Nanobody mutants against a homing endonuclease zinc-binding loop region

The target was the zinc-binding loop region of a homing endonuclease domain-containing protein from Rhodobacterales.

Target sequence: MSCSDFVYHDDSEEWSLNVINNHYEEARSRVSSLLERSVEDENGCRLLATQKRPKTRFRGRQVASARLVYCVVNRAVLTERTVIRHRCHNERCVNPSHLVEGSAADNKRDDWDFWANGVDYNLL

Starting nanobody, numbered sequentially along the chain: EVQLVESGGGVVQPGRSLRLSCAASGFNFPFETMSWVRQAPGKGLEWIGDIWAPPWATYNPSLKSLVTISRDDSTNTLYLQMNSLRAEDTAIYYCAKKNHKNGQRFYLWGKGTLVTVSS

This is the structural model for those sequences.
Amino acid sequence: MSCSDFVYHDDSEEWSLNVINNHYEEARSRVSSLLERSVEDENGCRLLATQKRPKTRFRGRQVASARLVYCVVNRAVLTERTVIRHRCHNERCVNPSHLVEGSAADNKRDDWDFWANGVDYNLL
Amino acid sequence: EVQLVESGGGVVQPGRSLRLSCAASGFNFPFETMSWVRQAPGKGLEWIGDIWAPPWATYNPSLKSLVTISRDDSTNTLYLQMNSLRAEDTAIYYCAKKNHKNGQRFYLWGKGTLVTVSS
């Protein structure tokens, strides 16, 4: 047997997998706490106090609070290339329904238009 | 296999209330975000709201005062309570589960339940 090749590791991917697979109950509790502390505005945004882009530390990494919320709510594996966008355009918002996954070259289409056009949901 | 089955639709008079149900199976319902969407005749899809965990529901701001989403994780059932129904609330109402696979975002849907608001 040859030695295995070096495996490329994406630190964000490893972290999100660890959160989902090994610390999910704790992560759900943290997300619930963030939502509980947030204040709802007239547009349905849930805003954490005083910061332009709220951050939180979880399992050894400091991440945007919205990124942790998205990861946990959707059980989404997030890579270093994954960007969490605010469809509401308010970077203080942690409302899960206002968060979408994007790339570095963001697509500005409305989330509802996107999913309505791309998949036959009755076949999945 | 994911299955979502809506029920509770029917003909109802304006001003009345109606509670829709969605029976879910084939996935770990308590850990999933569930959604209600509707489509009025000749219109596009309209998002009503999501619920991740009680009490954490978020709503389309234009509908927030008219609807309440709840869930019972012990019976894998999602609910939509609608109050003070109007003719424009006539639509097919769908229960949906949001998925993220391989960088794709999409919903898995039920067949819908028709609500007709008419005298």

All structures and effects on binding were computed predictions, and none was measured.

With Y107D, the nanobody ranked above the starting design in predicted binding. The start could not be placed reliably on the target, whereas the mutant could, although D107 in CDR3 made no consistent contact of its own. The contacts therefore did not explain why a small acidic side chain did better than the aromatic one. This mutant became the running best.

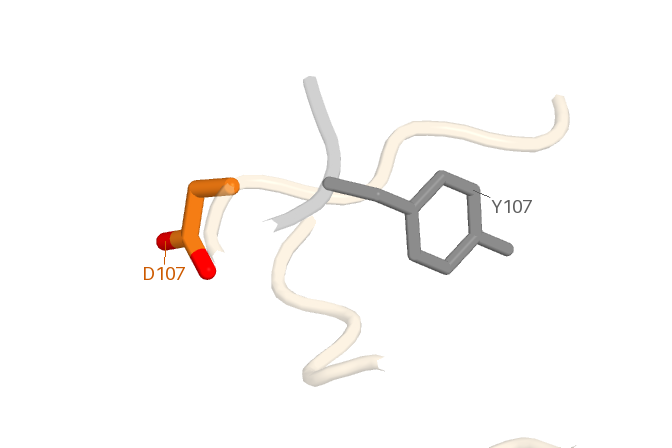
Y107D, with the old binder laid onto the new pose, the old side chain gray and the new one orange; target residues, blue in close-ups, are too distant to be drawn here. Only one of the repeated predictions is pictured each time, with dashes for its possible hydrogen bonds; a bond that most other predictions lack is treated as absent in the text.

Predicted affinity for the target after W52V was greatly reduced. In CDR2, W52 had hydrogen-bonded to target Y24 and rested against the target's helical residues R28, V31, L35 and V73. With valine, no dependable binding arrangement emerged, probably because the short side chain could not span the largely nonpolar patch covered by the indole ring. W52 was kept.

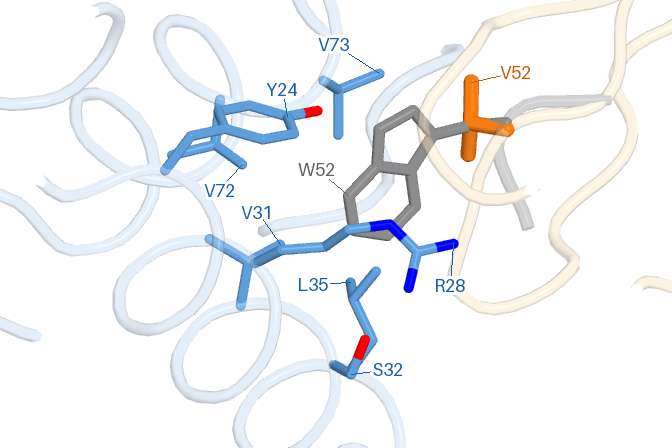
W52V laid onto the earlier design's pose, with target Y24, R28, V31, L35 and V73.

Mutant K101G had increased predicted affinity relative to the running best. K101 in CDR3 had no stable partner, while G101 formed a backbone-to-backbone hydrogen bond with target N74. Glycine's small size and flexibility may have let the main chain approach. As the binder shifted, its N102 came against target E101 and its F31 lost a backbone hydrogen bond to target R75. K101G was carried forward with Y107D.

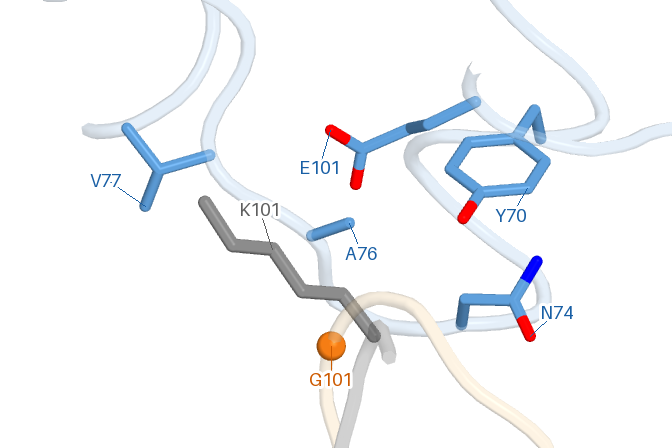
K101G, with target Y70, N74, A76, V77 and E101.

With F31I+G101L, the binder was predicted to rank below the running best. In CDR1, F31 had lain against target Y24, E25 and R28; I31 exchanged E25 for R75, to which its backbone also hydrogen-bonded. L101 only grazed R75, and both the bond to target N74 and the contact of binder N102 with target E101 disappeared. The binder moved, and its new contacts, including hydrogen bonds from W52 to target Y24 and from T58 to target S97, did not compensate. Losing the glycine was a plausible cause, but the mutations were not separated. Neither was kept.

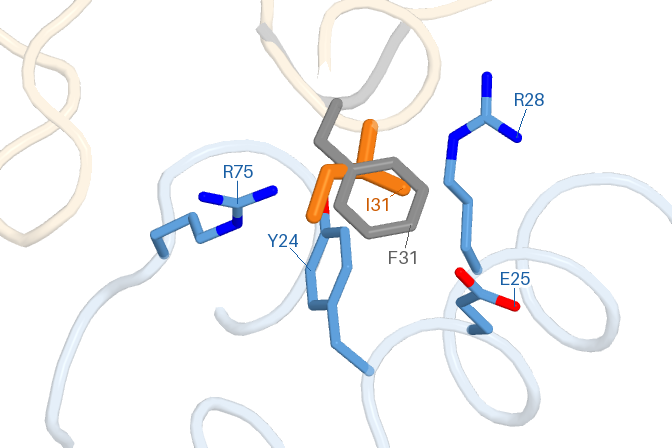
F31I, with target Y24, E25, R28 and R75.

Modelled affinity after H100F was essentially unchanged. H100 in CDR3 had leaned on target R75, and phenylalanine reached both R75 and N74. In the shifted complex, binder F31, A57 and K64 gained hydrogen bonds to target R75, S97 and L124, respectively, while binder W56, G101 and N102 lost their contacts with target E36, N74 and E101. The gains and losses appeared to cancel, and H100 stayed.

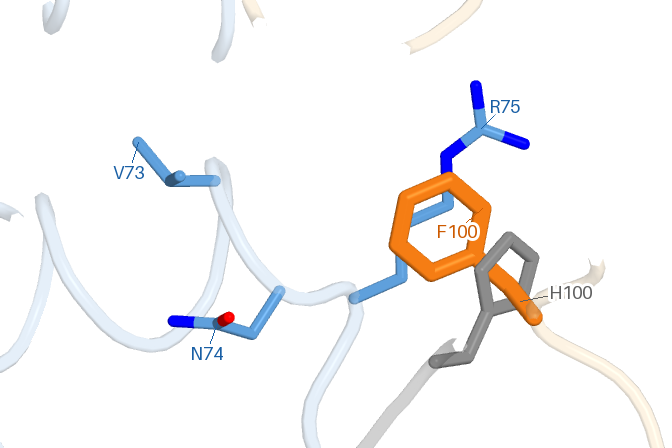
H100F, with target V73, N74 and R75.

Mutant F31H roughly matched the running best in predicted affinity. The binder shifted, and the histidine ring stayed against target Y24 and E25, gave up R28 and added a hydrogen bond to E25. Imidazole offers a flat face along with polar nitrogens, so the new bond may have offset the lost packing. The running best retained F31.

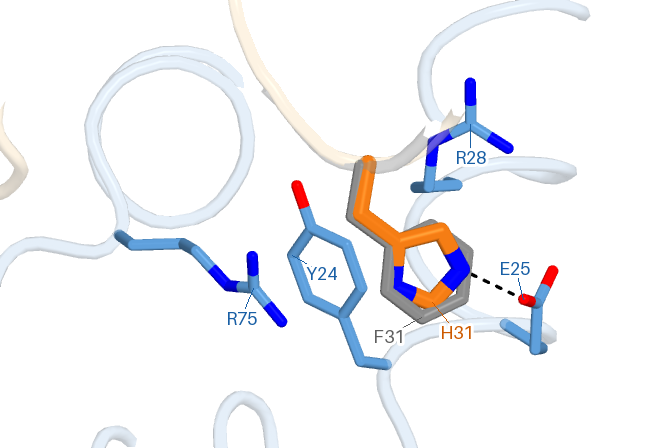
F31H, with target Y24, E25, R28 and R75.

With W52V, now in the background containing G101, the binder ranked far below the running best in predicted binding. Here W52 had covered target R28, V31, L35 and V73 without a hydrogen bond to Y24, yet replacing it again left no reliable complex. This suggested that the ring's broad packing mattered more than that bond. The mutation was dropped.

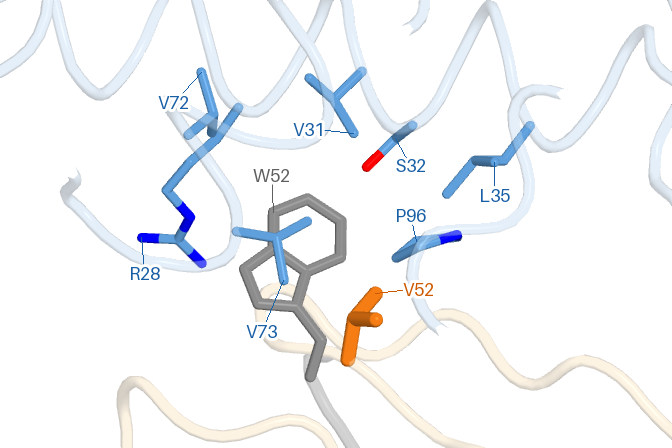
W52V, with target R28, V31, L35, V73 and P96.

Computed affinity after N102T was reduced. Both asparagine and threonine at this CDR3 position touched E101, on a target strand. The binder nevertheless moved: its W56 left target E36, while its F31, W52 and K64 gained hydrogen bonds to target R75, Y24 and L124. Threonine branches close to the backbone and may have altered the loop's shape, but the contacts gave no clear reason for the decline. N102 was retained.

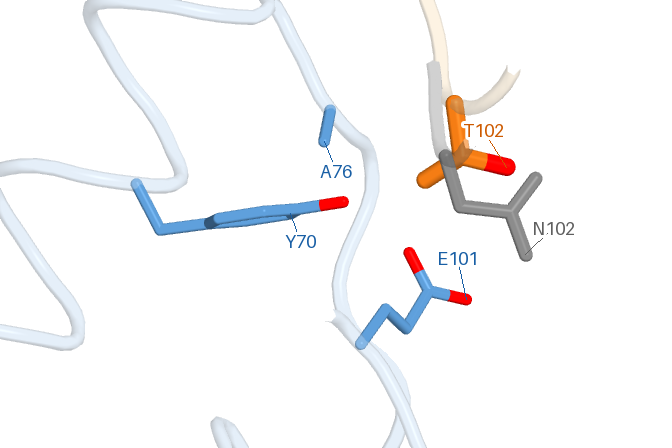
N102T, with target Y70, A76 and E101.

Mutant F31L had about the same predicted affinity as the running best. Leucine kept the contact with target R28 but no longer reached Y24 or E25. Its backbone hydrogen-bonded to target R75, as did binder H100. An aromatic ring thus seemed dispensable at binder position 31 when other contacts took over. The running best did not change.

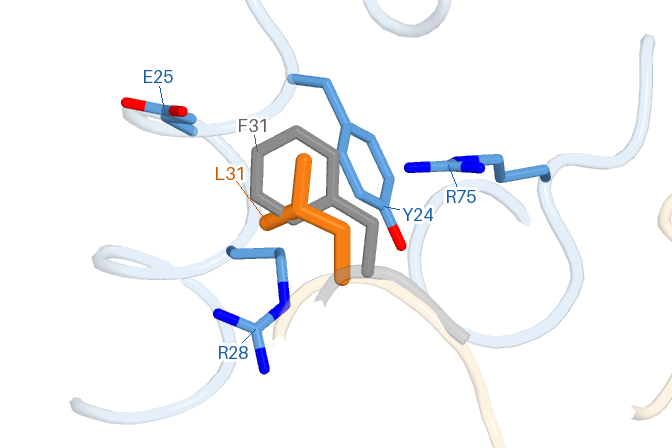
F31L, with target Y24, E25, R28 and R75.

With T58V+N102Q, the binder was predicted to fall far below the running best. V58 in CDR2 still sat against target loop residue S97, whereas the longer Q102 only brushed target E101. The binder shifted, and its H100 gained a hydrogen bond to target R75. Valine resembles threonine in shape but lacks the hydroxyl, which might matter beside a polar loop. These modest contact changes did not account for so large a drop, and neither mutation could be blamed alone. Both were discarded.

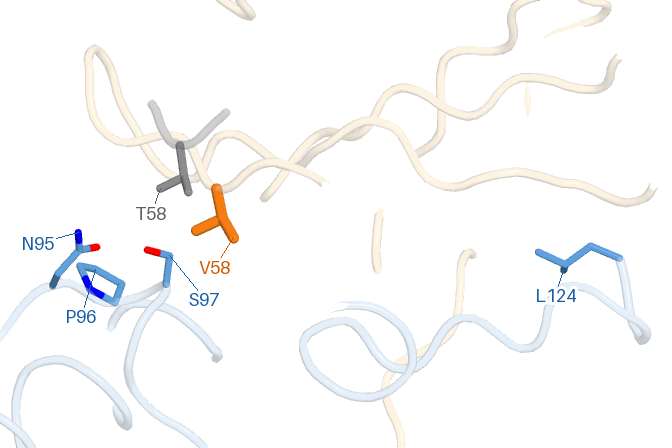
T58V, with target N95, P96, S97 and L124.

Expected affinity after W52M was sharply reduced. Where tryptophan had lain across target R28, V31, L35 and V73, the methionine mutant could not be docked with any certainty. Methionine is hydrophobic and fairly long, so the patch apparently needed more than nonpolar character, perhaps the breadth and rigidity of a ring. W52 remained.

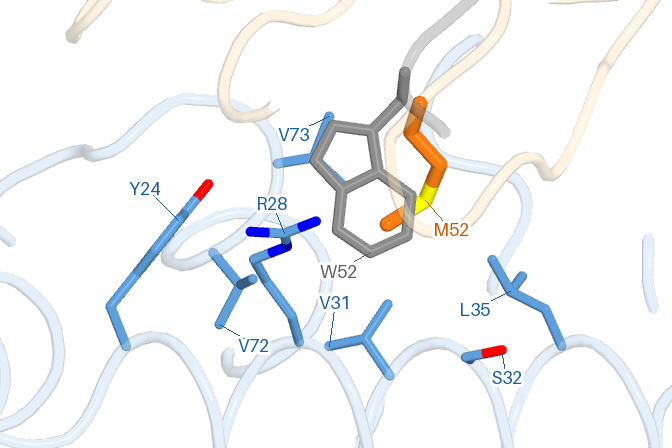
W52M, with target Y24, R28, V31, L35 and V73.

Mutant T33E+H100K had greatly decreased predicted affinity relative to the running best. T33 in CDR1 had made glancing contact with target V73, and binder H100 had rested on target R75; the mutant had no trustworthy placement. Glutamate would bring a charge beside a nonpolar valine, and lysine would put a positive charge beside an arginine. Either or both could have been responsible, and neither was carried forward.

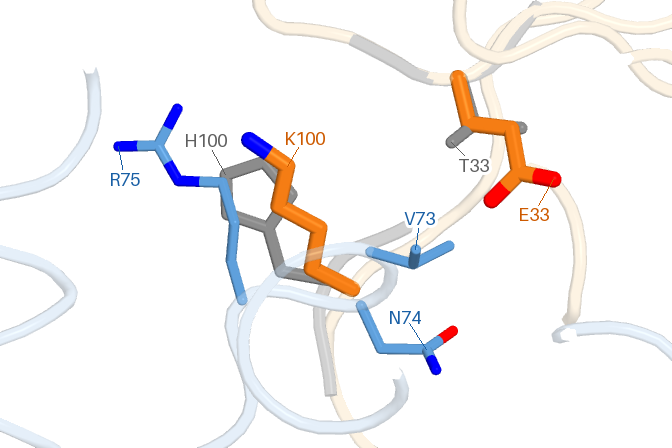
T33E+H100K laid onto the earlier design's pose, with target V73, N74 and R75.

With W52Q, predicted binding ranked far below that of the running best. Once more, no convincing complex formed without the tryptophan against target R28, V31, L35 and V73. Glutamine can donate a hydrogen bond as indole does, but like valine and methionine it lacks a large flat surface, which was the likeliest shared shortcoming. The running best stood.

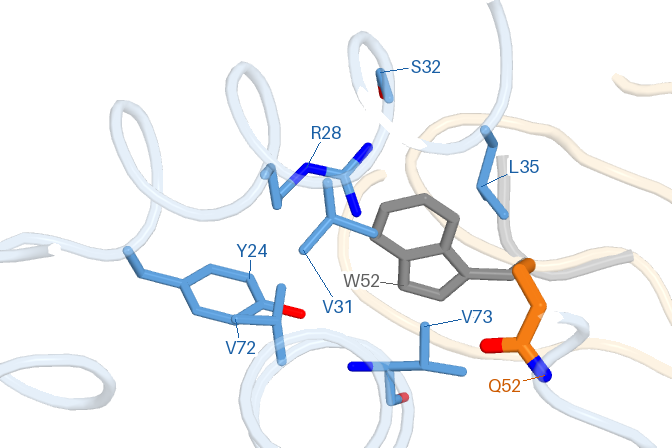
W52Q laid onto the earlier design's pose, with target Y24, R28, V31, L35 and V73.

Predicted affinity after F31S was reduced. Serine lost the phenylalanine's contacts with target Y24, E25 and R28 and only skimmed R75. Histidine and leucine had each preserved some packing and added a hydrogen bond, whereas serine seemed too small to pack and offered little in exchange. It was not adopted.

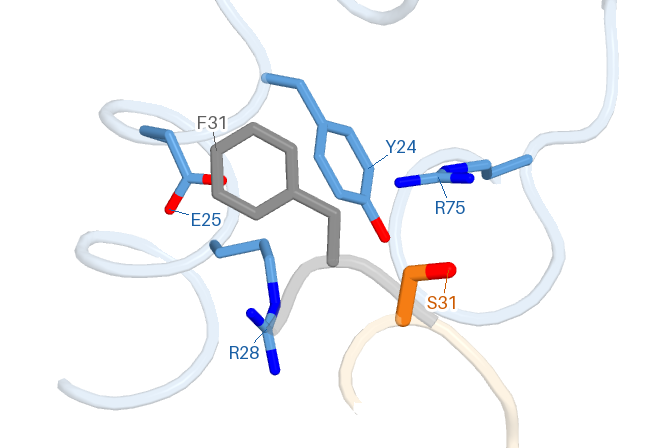
F31S, with target Y24, E25, R28 and R75.

Mutant F31V+A53E showed increased predicted affinity relative to the running best. A53 in CDR2 had scarcely reached target R28, while E53 formed a salt bridge with it. Binder V31 gave up target Y24, E25 and R28 for packing and a backbone hydrogen bond with R75. The binder repositioned, bringing its W47 against target Y121 and hydrogen-bonding its D50 and W56 to target S97 and S32. The backbone bonds from binder P30 to target R28 and from binder G101 to target N74 were lost. Charge pairing with R28 plausibly helped, but neither mutation was tested alone. Both were kept.

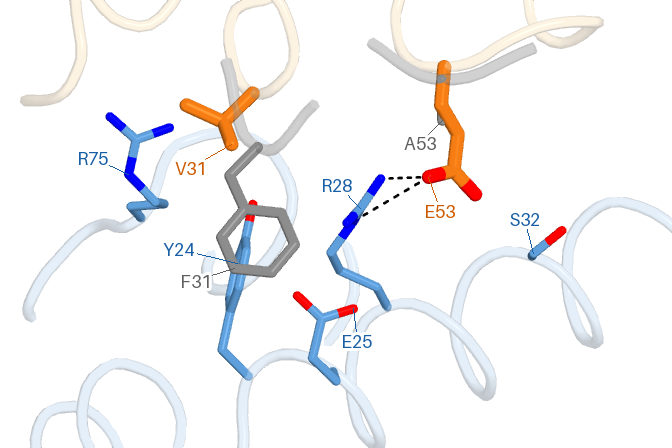
F31V+A53E, with target Y24, E25, R28, S32 and R75.

The best design overall carried F31V+A53E+K101G+Y107D. It ranked far above the start in predicted binding, and its interface was modelled with confidence.

Final sequence: EVQLVESGGGVVQPGRSLRLSCAASGFNFPVETMSWVRQAPGKGLEWIGDIWEPPWATYNPSLKSLVTISRDDSTNTLYLQMNSLRAEDTAIYYCAKKNHGNGQRFDLWGKGTLVTVSS

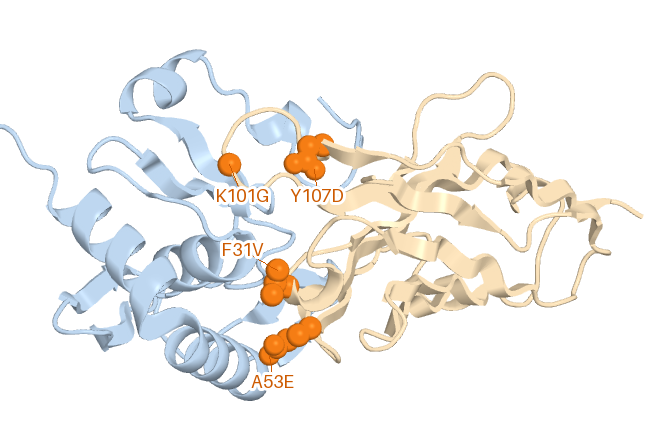
The whole final complex, with the target pale blue, the binder pale orange and the side chains that differ from the start as orange spheres.

Above all, the predictions favored tryptophan at binder position 52, spread over the target's helical patch of R28, V31, L35 and V73. Nearby, binder W56 covered target L35, E36 and R46, and the small polar side chains of binder D50 and T58 suited the target loop at S97 and N95. Acidic binder residues met the target's arginines, E53 pairing with R28 and E32 with R75, which also contacted binder V31 and H100. The framework contributed too, with W47, N60 and P61 against target Y121 and K64 in a salt bridge with target E40.

Binder position 31 accepted phenylalanine, histidine or leucine, and valine in the company of E53, while position 100 accepted histidine or phenylalanine. Elsewhere in CDR3, the predictions preferred G101, N102 and D107, although none held a steady contact in the final complex. They disfavored every smaller side chain tried at 52, serine at 31 and threonine at 102, as well as the combinations F31I+G101L, T58V+N102Q and T33E+H100K.